User: The target is bacterial uroporphyrinogen-III C-methyltransferase: MAEIRIKRVYETPTENDGFRVLVDRLWPRGISKEHAALADWWKDIAPSPELRKWFGHKAENFAEFTEKYRTELSTGSAAPAHMKTAAEHLAKGENVTLLYGAKDPKLNQAVVLRDWMNGMMDK

The starting nanobody, numbered sequentially along its chain, is: EVQLVESGGGLVQPGRSLTLSCAASGSISGRGLMGWYRQAPGKQRELVAAIVAEWLIYADSVKGRFTISRDNAKNSIYLQMNSLRPEDTALYYCARILTSGGLREYWGQGTQVTVSS

A model of the two together, with the target as the first chain:
């Protein structure tokens, strides 16, 4: 069955990516729409500009960033529609791939979002 | 381990209704996807209806005719199938699918629904 995956937007698209969605608020530098091959751009689910700037991709800030971003996801209005879209693709057997621009594959918002979405679907 | 047992299938005429039931051996409250899938001869298994979190999801072919529901007290989900058509003929499976911590799938043995004159 299908899964929620994360992938750096600069990596080559594959058929197994399924529903490809960008979860950065700003368009990543150095990639065209053609190369990104997005099904959608969920810019409103990305961390707030203030939280992103505060985080600065600093390792020592990631635990607190995770807490704050999860609060934004839970209290904001963007997530419900996107959660439903993801659930529809997954139920039909299509992977959902959250695309991000950050260089660090572990310390980024897509890791937090995937884990949060999986938790919401399993709880 | 979760065990799923379907019931309620049968032979019915076009335009009639059936209700499918799926009883689970454990709590189904708030735990992953619970849903109905079907497989007709020579075709791939396809989604019919599912509950994911609080969302109800339907295949386009059944929207407006089928309704999925859940009774947490009875650890059961149901599929109300109205206005049945010959193309709804299939083996209907109950499934529970978990994605956190790796993909895990639990399937019942299926209940046959045949819609024919």
């Amino acid at each position: 069955m299908a899964e929620i995956r994360i992938k750096r937007v600069y990596e080559t698209p594959t058929e197994n990516d399924g529903f490809r969605v960008l979860v950065d608020r700003l368009w990543p530098r150095g990639i065209s729409k053609e190369h990104a091959a997005l099904a959608d751009w969920w810019k409103d689910i990305a961390p707030s500009p203030e939280l992103r700037k505060w985080f600065g991709h600093k390792a020592e800030n990631f635990a607190e960033f995770t807490e704050k971003y999860r609060t934004e996801l839970s209290t904001g209005s963007a997530a419900p529609a996107h959660m439903k879209t993801a659930a529809e693709h997954l139920a039909k057997g299509e992977n959902v791939t959250l695309l991000y621009g950050a260089k660090d594959p572990k310390l980024n918002q897509a890791v937090v979002l995937r884990d949060w979405m999986n938790g919401m679907m399993d709880k | 381990e979760v065990q799923l047992v379907e019931s309620g299938g049968g032979l019915v005429q076009p335009g009639r209704s059936l209700t499918l039931s799926c009883a689970a051996s454990g709590s189904i409250s708030g735990r992953g996807l619970m849903g109905w899938y079907r497989q007709a001869p020579g075709k791939q298994r396809e989604l019919v209806a599912a509950i994911v979190a609080e969302w109800l999801i339907y295949a386009d072919s059944v929207k407006g005719r089928f309704t999925i529901s859940r009774d947490n007290a009875k650890n059961s989900i149901y599929l109300q199938m109205n206005s049945l058509r010959p193309e709804d003929t299939a083996l209907y499976y109950c499934a529970r699918i978990l994605t956190s911590g790796g993909l895990r799938e639990y399937w019942g043995q299926g209940t046959q629904v045949t819609v024919s004159s």

Advisor: All structures and binding outcomes here are predicted, not measured.

User: For binding, is p.Arg31Tyr/p.Trp55Tyr an improvement or a regression over the starting template?

Advisor: Neither; it is predicted to perform on par, so the template stays. In CDR1, Arg31 only grazes the target, whereas Tyr31 forms a backbone hydrogen bond with target Asp122 and rests against Lys123. In CDR2, Tyr55 keeps tryptophan's contact with target Lys84, adding Met83 and a hydrogen bond to Pro80's backbone. These extra contacts bring no evident benefit.

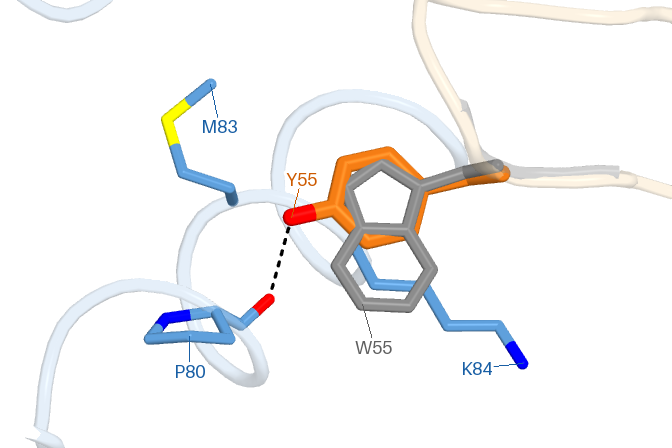
The p.Trp55Tyr change beside target Pro80, Met83 and Lys84, with the old side chain gray, the new orange and target residues blue. Dashes in these pictures mark polar contacts in a single prediction; some don't hold up in repeat predictions, and the text doesn't count them.

User: Is p.Arg31Lys/p.Leu98Phe likely to hurt the interaction?

Advisor: No, it is predicted to help, and this variant becomes the template. Arg31 and Leu98 scarcely reach the target. Lys31 now bonds backbone to backbone with target Asp122 and lies against Lys123, while Phe98 in CDR3 leans on Asp122. Binder Gly32 and Ser100 also gain hydrogen bonds. Together, the changes seem to secure the target's C-terminal tail.

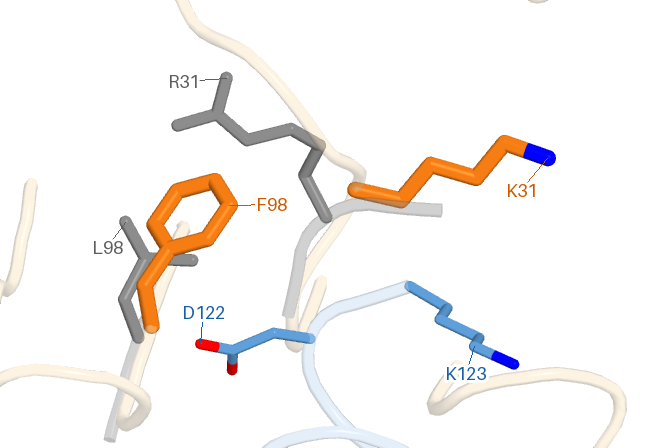
The p.Arg31Lys/p.Leu98Phe changes beside target Asp122 and Lys123.

User: What happens to binding with p.Gly32Asn/p.Arg104Asn?

Advisor: Predicted binding deteriorates. Asn32 loses glycine's backbone bond to target Asp122, while binder position 104 stays peripheral. The pose shifts, and binder Thr99 loses its bond to target Asn118. Position 32 may need glycine's small size or flexibility.

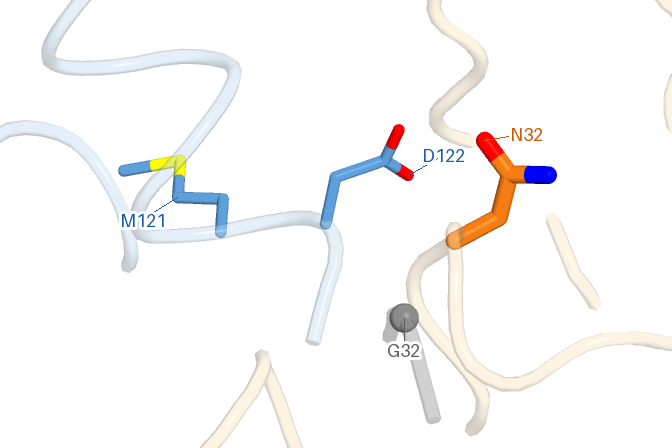
The p.Gly32Asn change near target Met121 and Asp122.

User: Does p.Lys31Pro/p.Thr99Arg strengthen the binder's hold?

Advisor: No, modelled binding gets far weaker. In the template, Lys31 bonds to target Asp122, and Thr99 to both Asn118 and Asp122. The variant cannot be placed reliably, so its contacts are unknown. Proline may constrain the loop, and arginine may be too long for threonine's site.

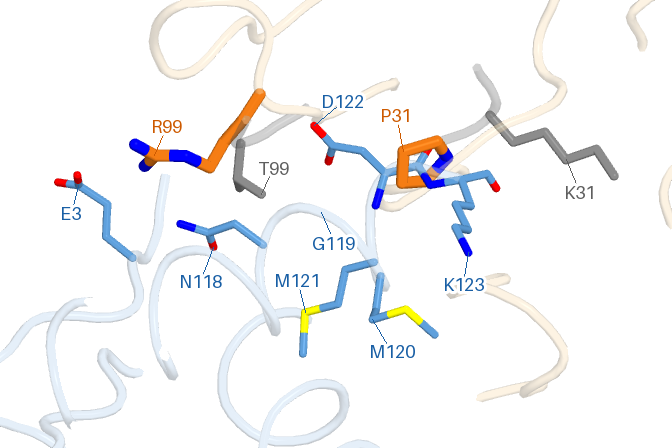
The p.Lys31Pro/p.Thr99Arg changes overlaid on the template's pose, near target Glu3 and Asn118 through Lys123.

User: Would p.Trp55Phe/p.Glu105Tyr make the binder better?

Advisor: Probably not; it looks far worse in the prediction. Phe55 still meets target Met83 and Lys84, but Tyr105 gives up glutamate's hydrogen bond to the target's Met1 backbone and only brushes Leu90 and Gly93. Binder Thr99 also lets go of target Asn118. A loosened CDR3 could explain this, though the smaller ring at 55 may contribute.

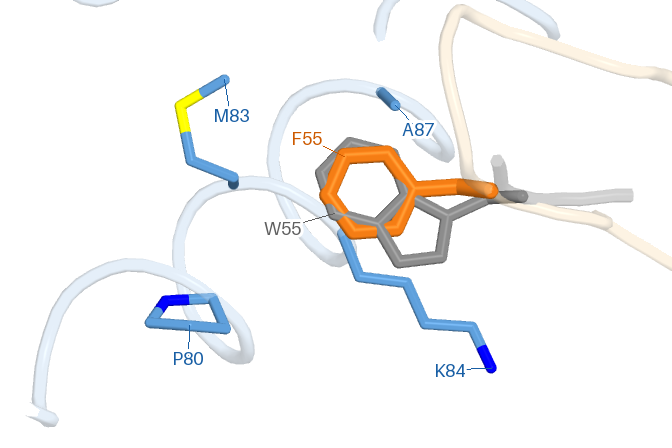
The p.Trp55Phe change beside target Pro80, Met83, Lys84 and Ala87.

User: Is p.Val52Leu/p.Ser100Phe an improvement or a regression over the template?

Advisor: A predicted regression. Leu52 keeps valine's contacts with target Ala87 and Met121 and adds Met1. Phe100 merely rests on target Asp122, where serine hydrogen-bonds to Asn118, Gly119 and Asp122. CDR1 loses its backbone bonds to the tail too. Added nonpolar contact apparently cannot replace that polar network.

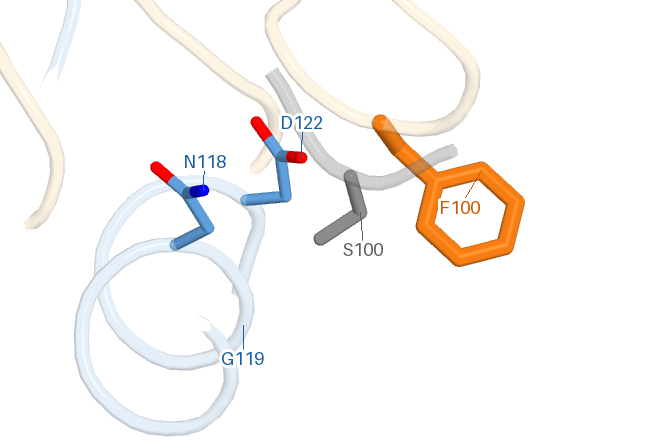
The p.Ser100Phe change beside target Asn118, Gly119 and Asp122.

User: Is p.Ile57Tyr/p.Phe98Glu likely to hurt the interaction?

Advisor: Yes, it is expected to hurt badly. The template's Ile57 sits against target Ala87 and Glu88, and its Phe98 against target Asp122; the variant has no dependable pose. Glutamate might repel Asp122, and tyrosine might crowd the helix, but neither effect is isolated.

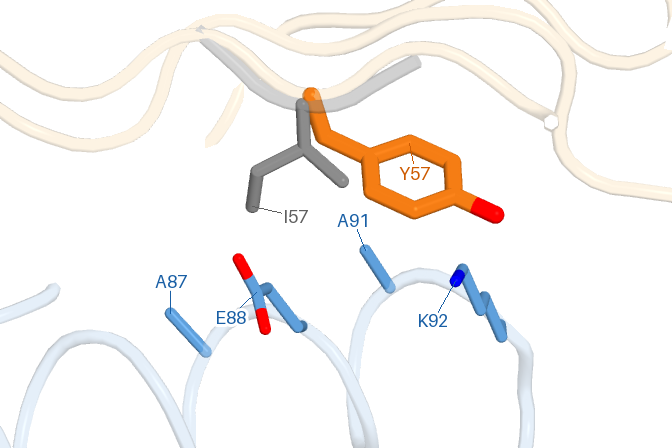
The p.Ile57Tyr change overlaid on the template's pose, near target Ala87, Glu88, Ala91 and Lys92.

User: What happens when the binder carries p.Gly32Ala/p.Leu33Lys?

Advisor: Binding is predicted to deteriorate. Lys33 trades leucine's nonpolar contact with target Ala91 for contact with Met121 and a salt bridge to Asp122. Ala32 loses glycine's backbone bond to that aspartate, and binder Ser100 loses its bonds to target Asn118 and Gly119. The new charge pair seems insufficient compensation.

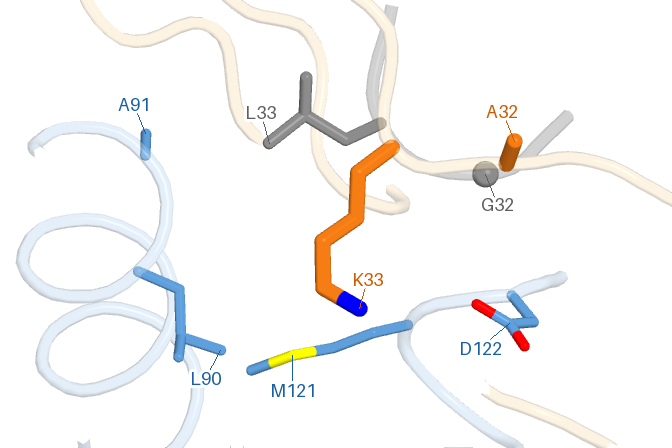
The p.Gly32Ala/p.Leu33Lys changes near target Leu90, Ala91, Met121 and Asp122.

User: Does p.Lys31Leu/p.Thr99Tyr strengthen the hold on the target?

Advisor: No, computed binding gets much weaker. Leu31 loses lysine's grip on target Asp122 and Lys123. Tyr99 abandons threonine's bonds to target Asn118 and Asp122, only skimming Glu3 as the pose shifts. The ring may not fit this loop as it stands, or losing Lys31 may be responsible.

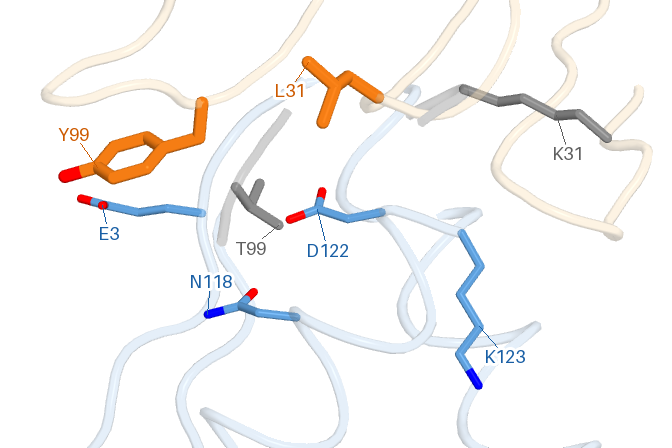
The p.Lys31Leu/p.Thr99Tyr changes near target Glu3, Asn118, Asp122 and Lys123.

User: Would p.Lys31Asp/p.Ile57Leu make a better binder?

Advisor: Probably not; it is modelled as far worse. The binder docks differently: Asp31 leaves target Asp122 and Lys123 for the edge of Lys84, and residue 57 moves from target Ala87 and Glu88 to Met83, Met120 and Met121. Repulsion between the two aspartates is one plausible cause.

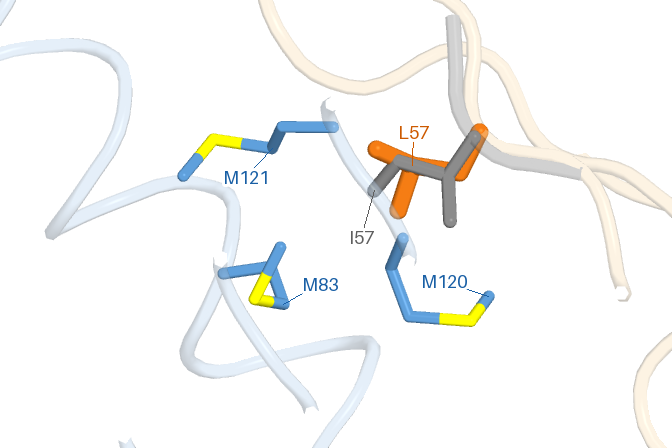
The p.Ile57Leu change near target Met83, Met120 and Met121, with the template overlaid on the variant's pose.

User: For binding, is p.Gly30Tyr/p.Ser100Asn an improvement or a regression?

Advisor: A regression, by prediction. Tyr30 settles against target Asp122, which glycine hardly reaches. Asn100 keeps a backbone bond to that residue but loses serine's other hydrogen bonds, including those to target Asn118 and Gly119. Polarity alone may not suffice; serine's short reach probably suits this helix end.

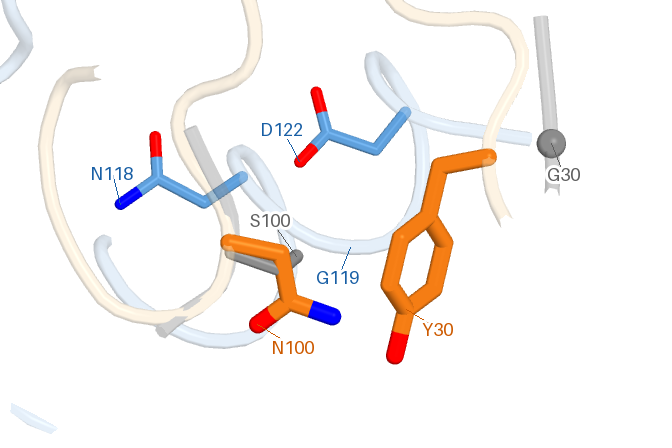
The p.Gly30Tyr/p.Ser100Asn changes beside target Asn118, Gly119 and Asp122.

User: Is p.Trp55Phe/p.Thr99Tyr likely to harm binding?

Advisor: Yes, the predicted harm is large. No trustworthy pose shows what replaces Trp55's contacts with target Met83 and Lys84, or Thr99's bonds to target Asn118 and Asp122. Each change has already appeared in a much poorer variant, so either could be responsible.

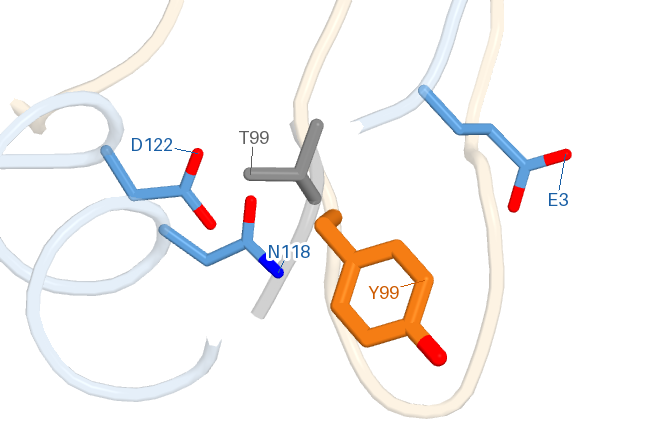
The p.Thr99Tyr change overlaid on the template's pose, near target Glu3, Asn118 and Asp122.

User: What happens to binding with p.Gly32Ser/p.Ile97Val?

Advisor: It deteriorates sharply in the model. Gly32's backbone bond and Ile97's glancing contact with target Asp122 both disappear, and neither replacement touches the target consistently in the shifted pose. Asparagine, alanine and serine at 32 all lose that bond, suggesting a need for glycine, although each comes with another change.

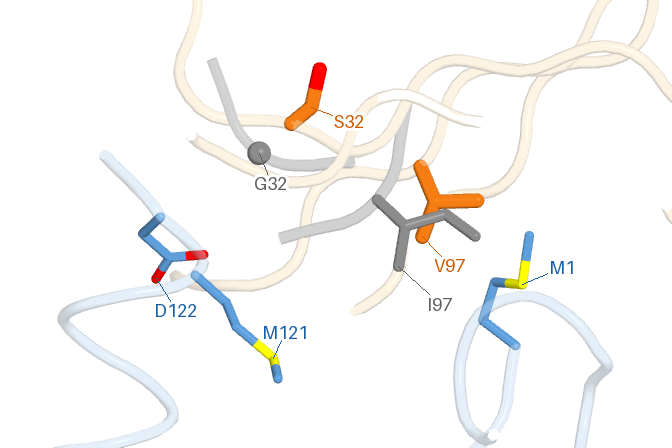
The p.Gly32Ser/p.Ile97Val changes near target Met1, Met121 and Asp122.

User: Does p.Thr99Tyr/p.Leu103Gly strengthen the binder's hold?

Advisor: Yes, predicted binding is far stronger, and this variant becomes the template. Thr99 engages target Asn118 and Asp122; Tyr99 holds both through backbone hydrogen bonds and also nestles against the target's nonpolar Met1, Leu90 and Met121. Binder position 103 stays marginal. The gain comes despite binder Ser100 and Glu105 losing their respective bonds to target Asn118 and Met1.

Tyr99 fares badly in both variants that retain Leu103, so glycine may supply the room or flexibility to seat the ring. That remains an inference, since those variants also change position 31 or 55.

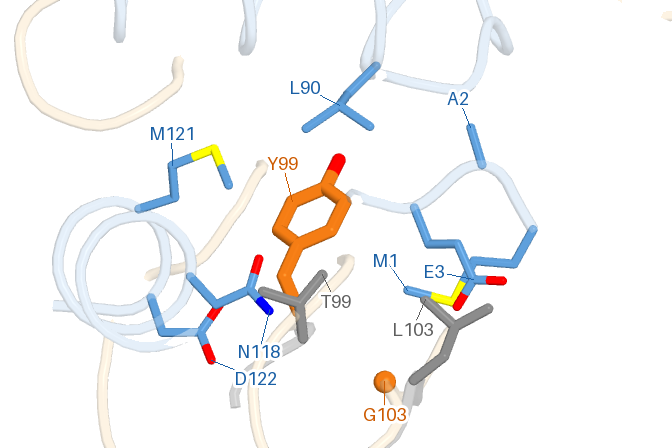
The p.Thr99Tyr/p.Leu103Gly changes among target Met1, Leu90, Asn118, Met121 and Asp122.

User: Would p.Val52Trp/p.Glu105Tyr make the binder better?

Advisor: Probably not; the prediction is far worse. Trp52 keeps valine's contacts with target Ala87 and Met121, adding Leu90, Ala91 and a bond to Met121's backbone. Tyr105 touches target Met1, as glutamate does. However, binder Lys31 and Gly32 lose their backbone bonds to target Asp122, so the added bulk may pry CDR1 off the tail.

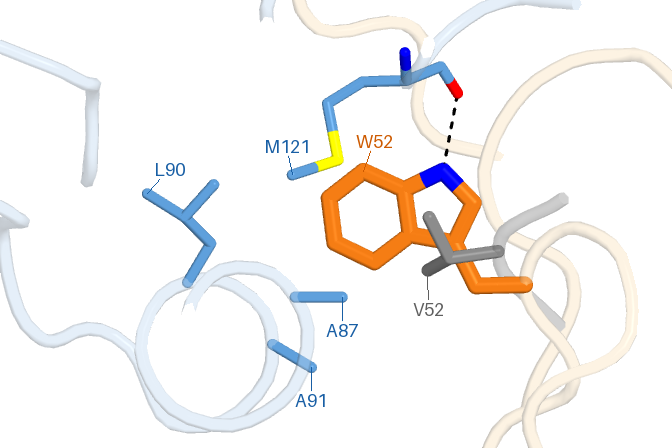
The p.Val52Trp change beside target Ala87, Leu90, Ala91 and Met121.

User: Is p.Tyr99Arg/p.Gly103Leu an improvement or a regression over the template?

Advisor: A large predicted regression. Arg99 loses tyrosine's nonpolar contacts and backbone bonds, only grazing target Glu3, while Leu103, like glycine, hardly meets target Met1. The pose shifts, and binder Lys31 and Phe98 release the tail. Charged arginine probably suits this patch poorly, and restoring leucine may also hinder the loop.

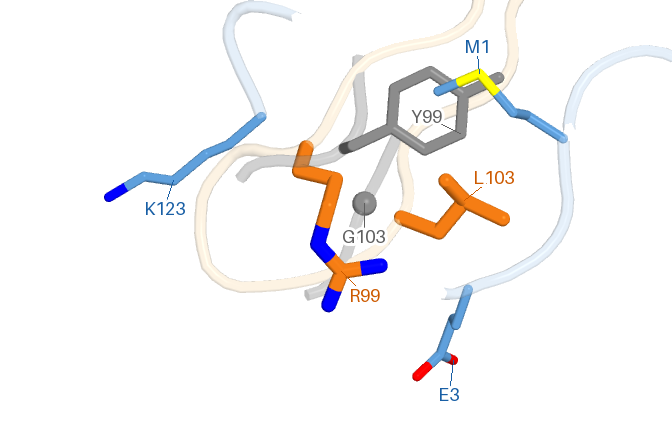
The p.Tyr99Arg/p.Gly103Leu changes near target Met1, Glu3 and Lys123, with the template overlaid on the variant's pose.

User: Which design is best overall?

Advisor: The template carrying p.Arg31Lys/p.Leu98Phe/p.Thr99Tyr/p.Leu103Gly, predicted to bind far better than the start, with a confidently modelled interface. Its sequence is: EVQLVESGGGLVQPGRSLTLSCAASGSISGKGLMGWYRQAPGKQRELVAAIVAEWLIYADSVKGRFTISRDNAKNSIYLQMNSLRPEDTALYYCARIFYSGGGREYWGQGTQVTVSS

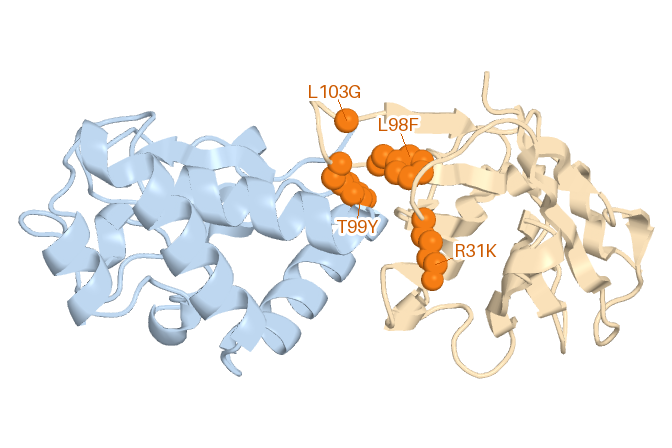
The whole final complex, with the target pale blue, the binder pale orange and side chains that differ from the start as orange spheres.

User: What does this target want from a binder?

Advisor: The predictions favor a hydrogen-bonded grip around target Asp122, using the backbones of binder Lys31 and Gly32 and the small, polar Ser100, with aromatic Phe98 alongside. They also favor Tyr99 against target Met1, Leu90 and Met121, when paired with Gly103.

Along the target helix from Pro80 to Lys92, the favored binder keeps hydrophobic Leu33, Leu47, Val52, Trp55 and Ile57, plus a hydrogen bond from framework Tyr37. Its Glu105 stays against target Met1.

The predictions disfavor variants with a side chain at binder position 32, more bulk at 52 or 100, acidic residues at 31 or 98, arginine at 99, phenylalanine at 55 or tyrosine at 105. Because the changes come in pairs, these individual preferences are tentative. Above all, they argue against gaining contacts at the expense of the grip on the target's tail.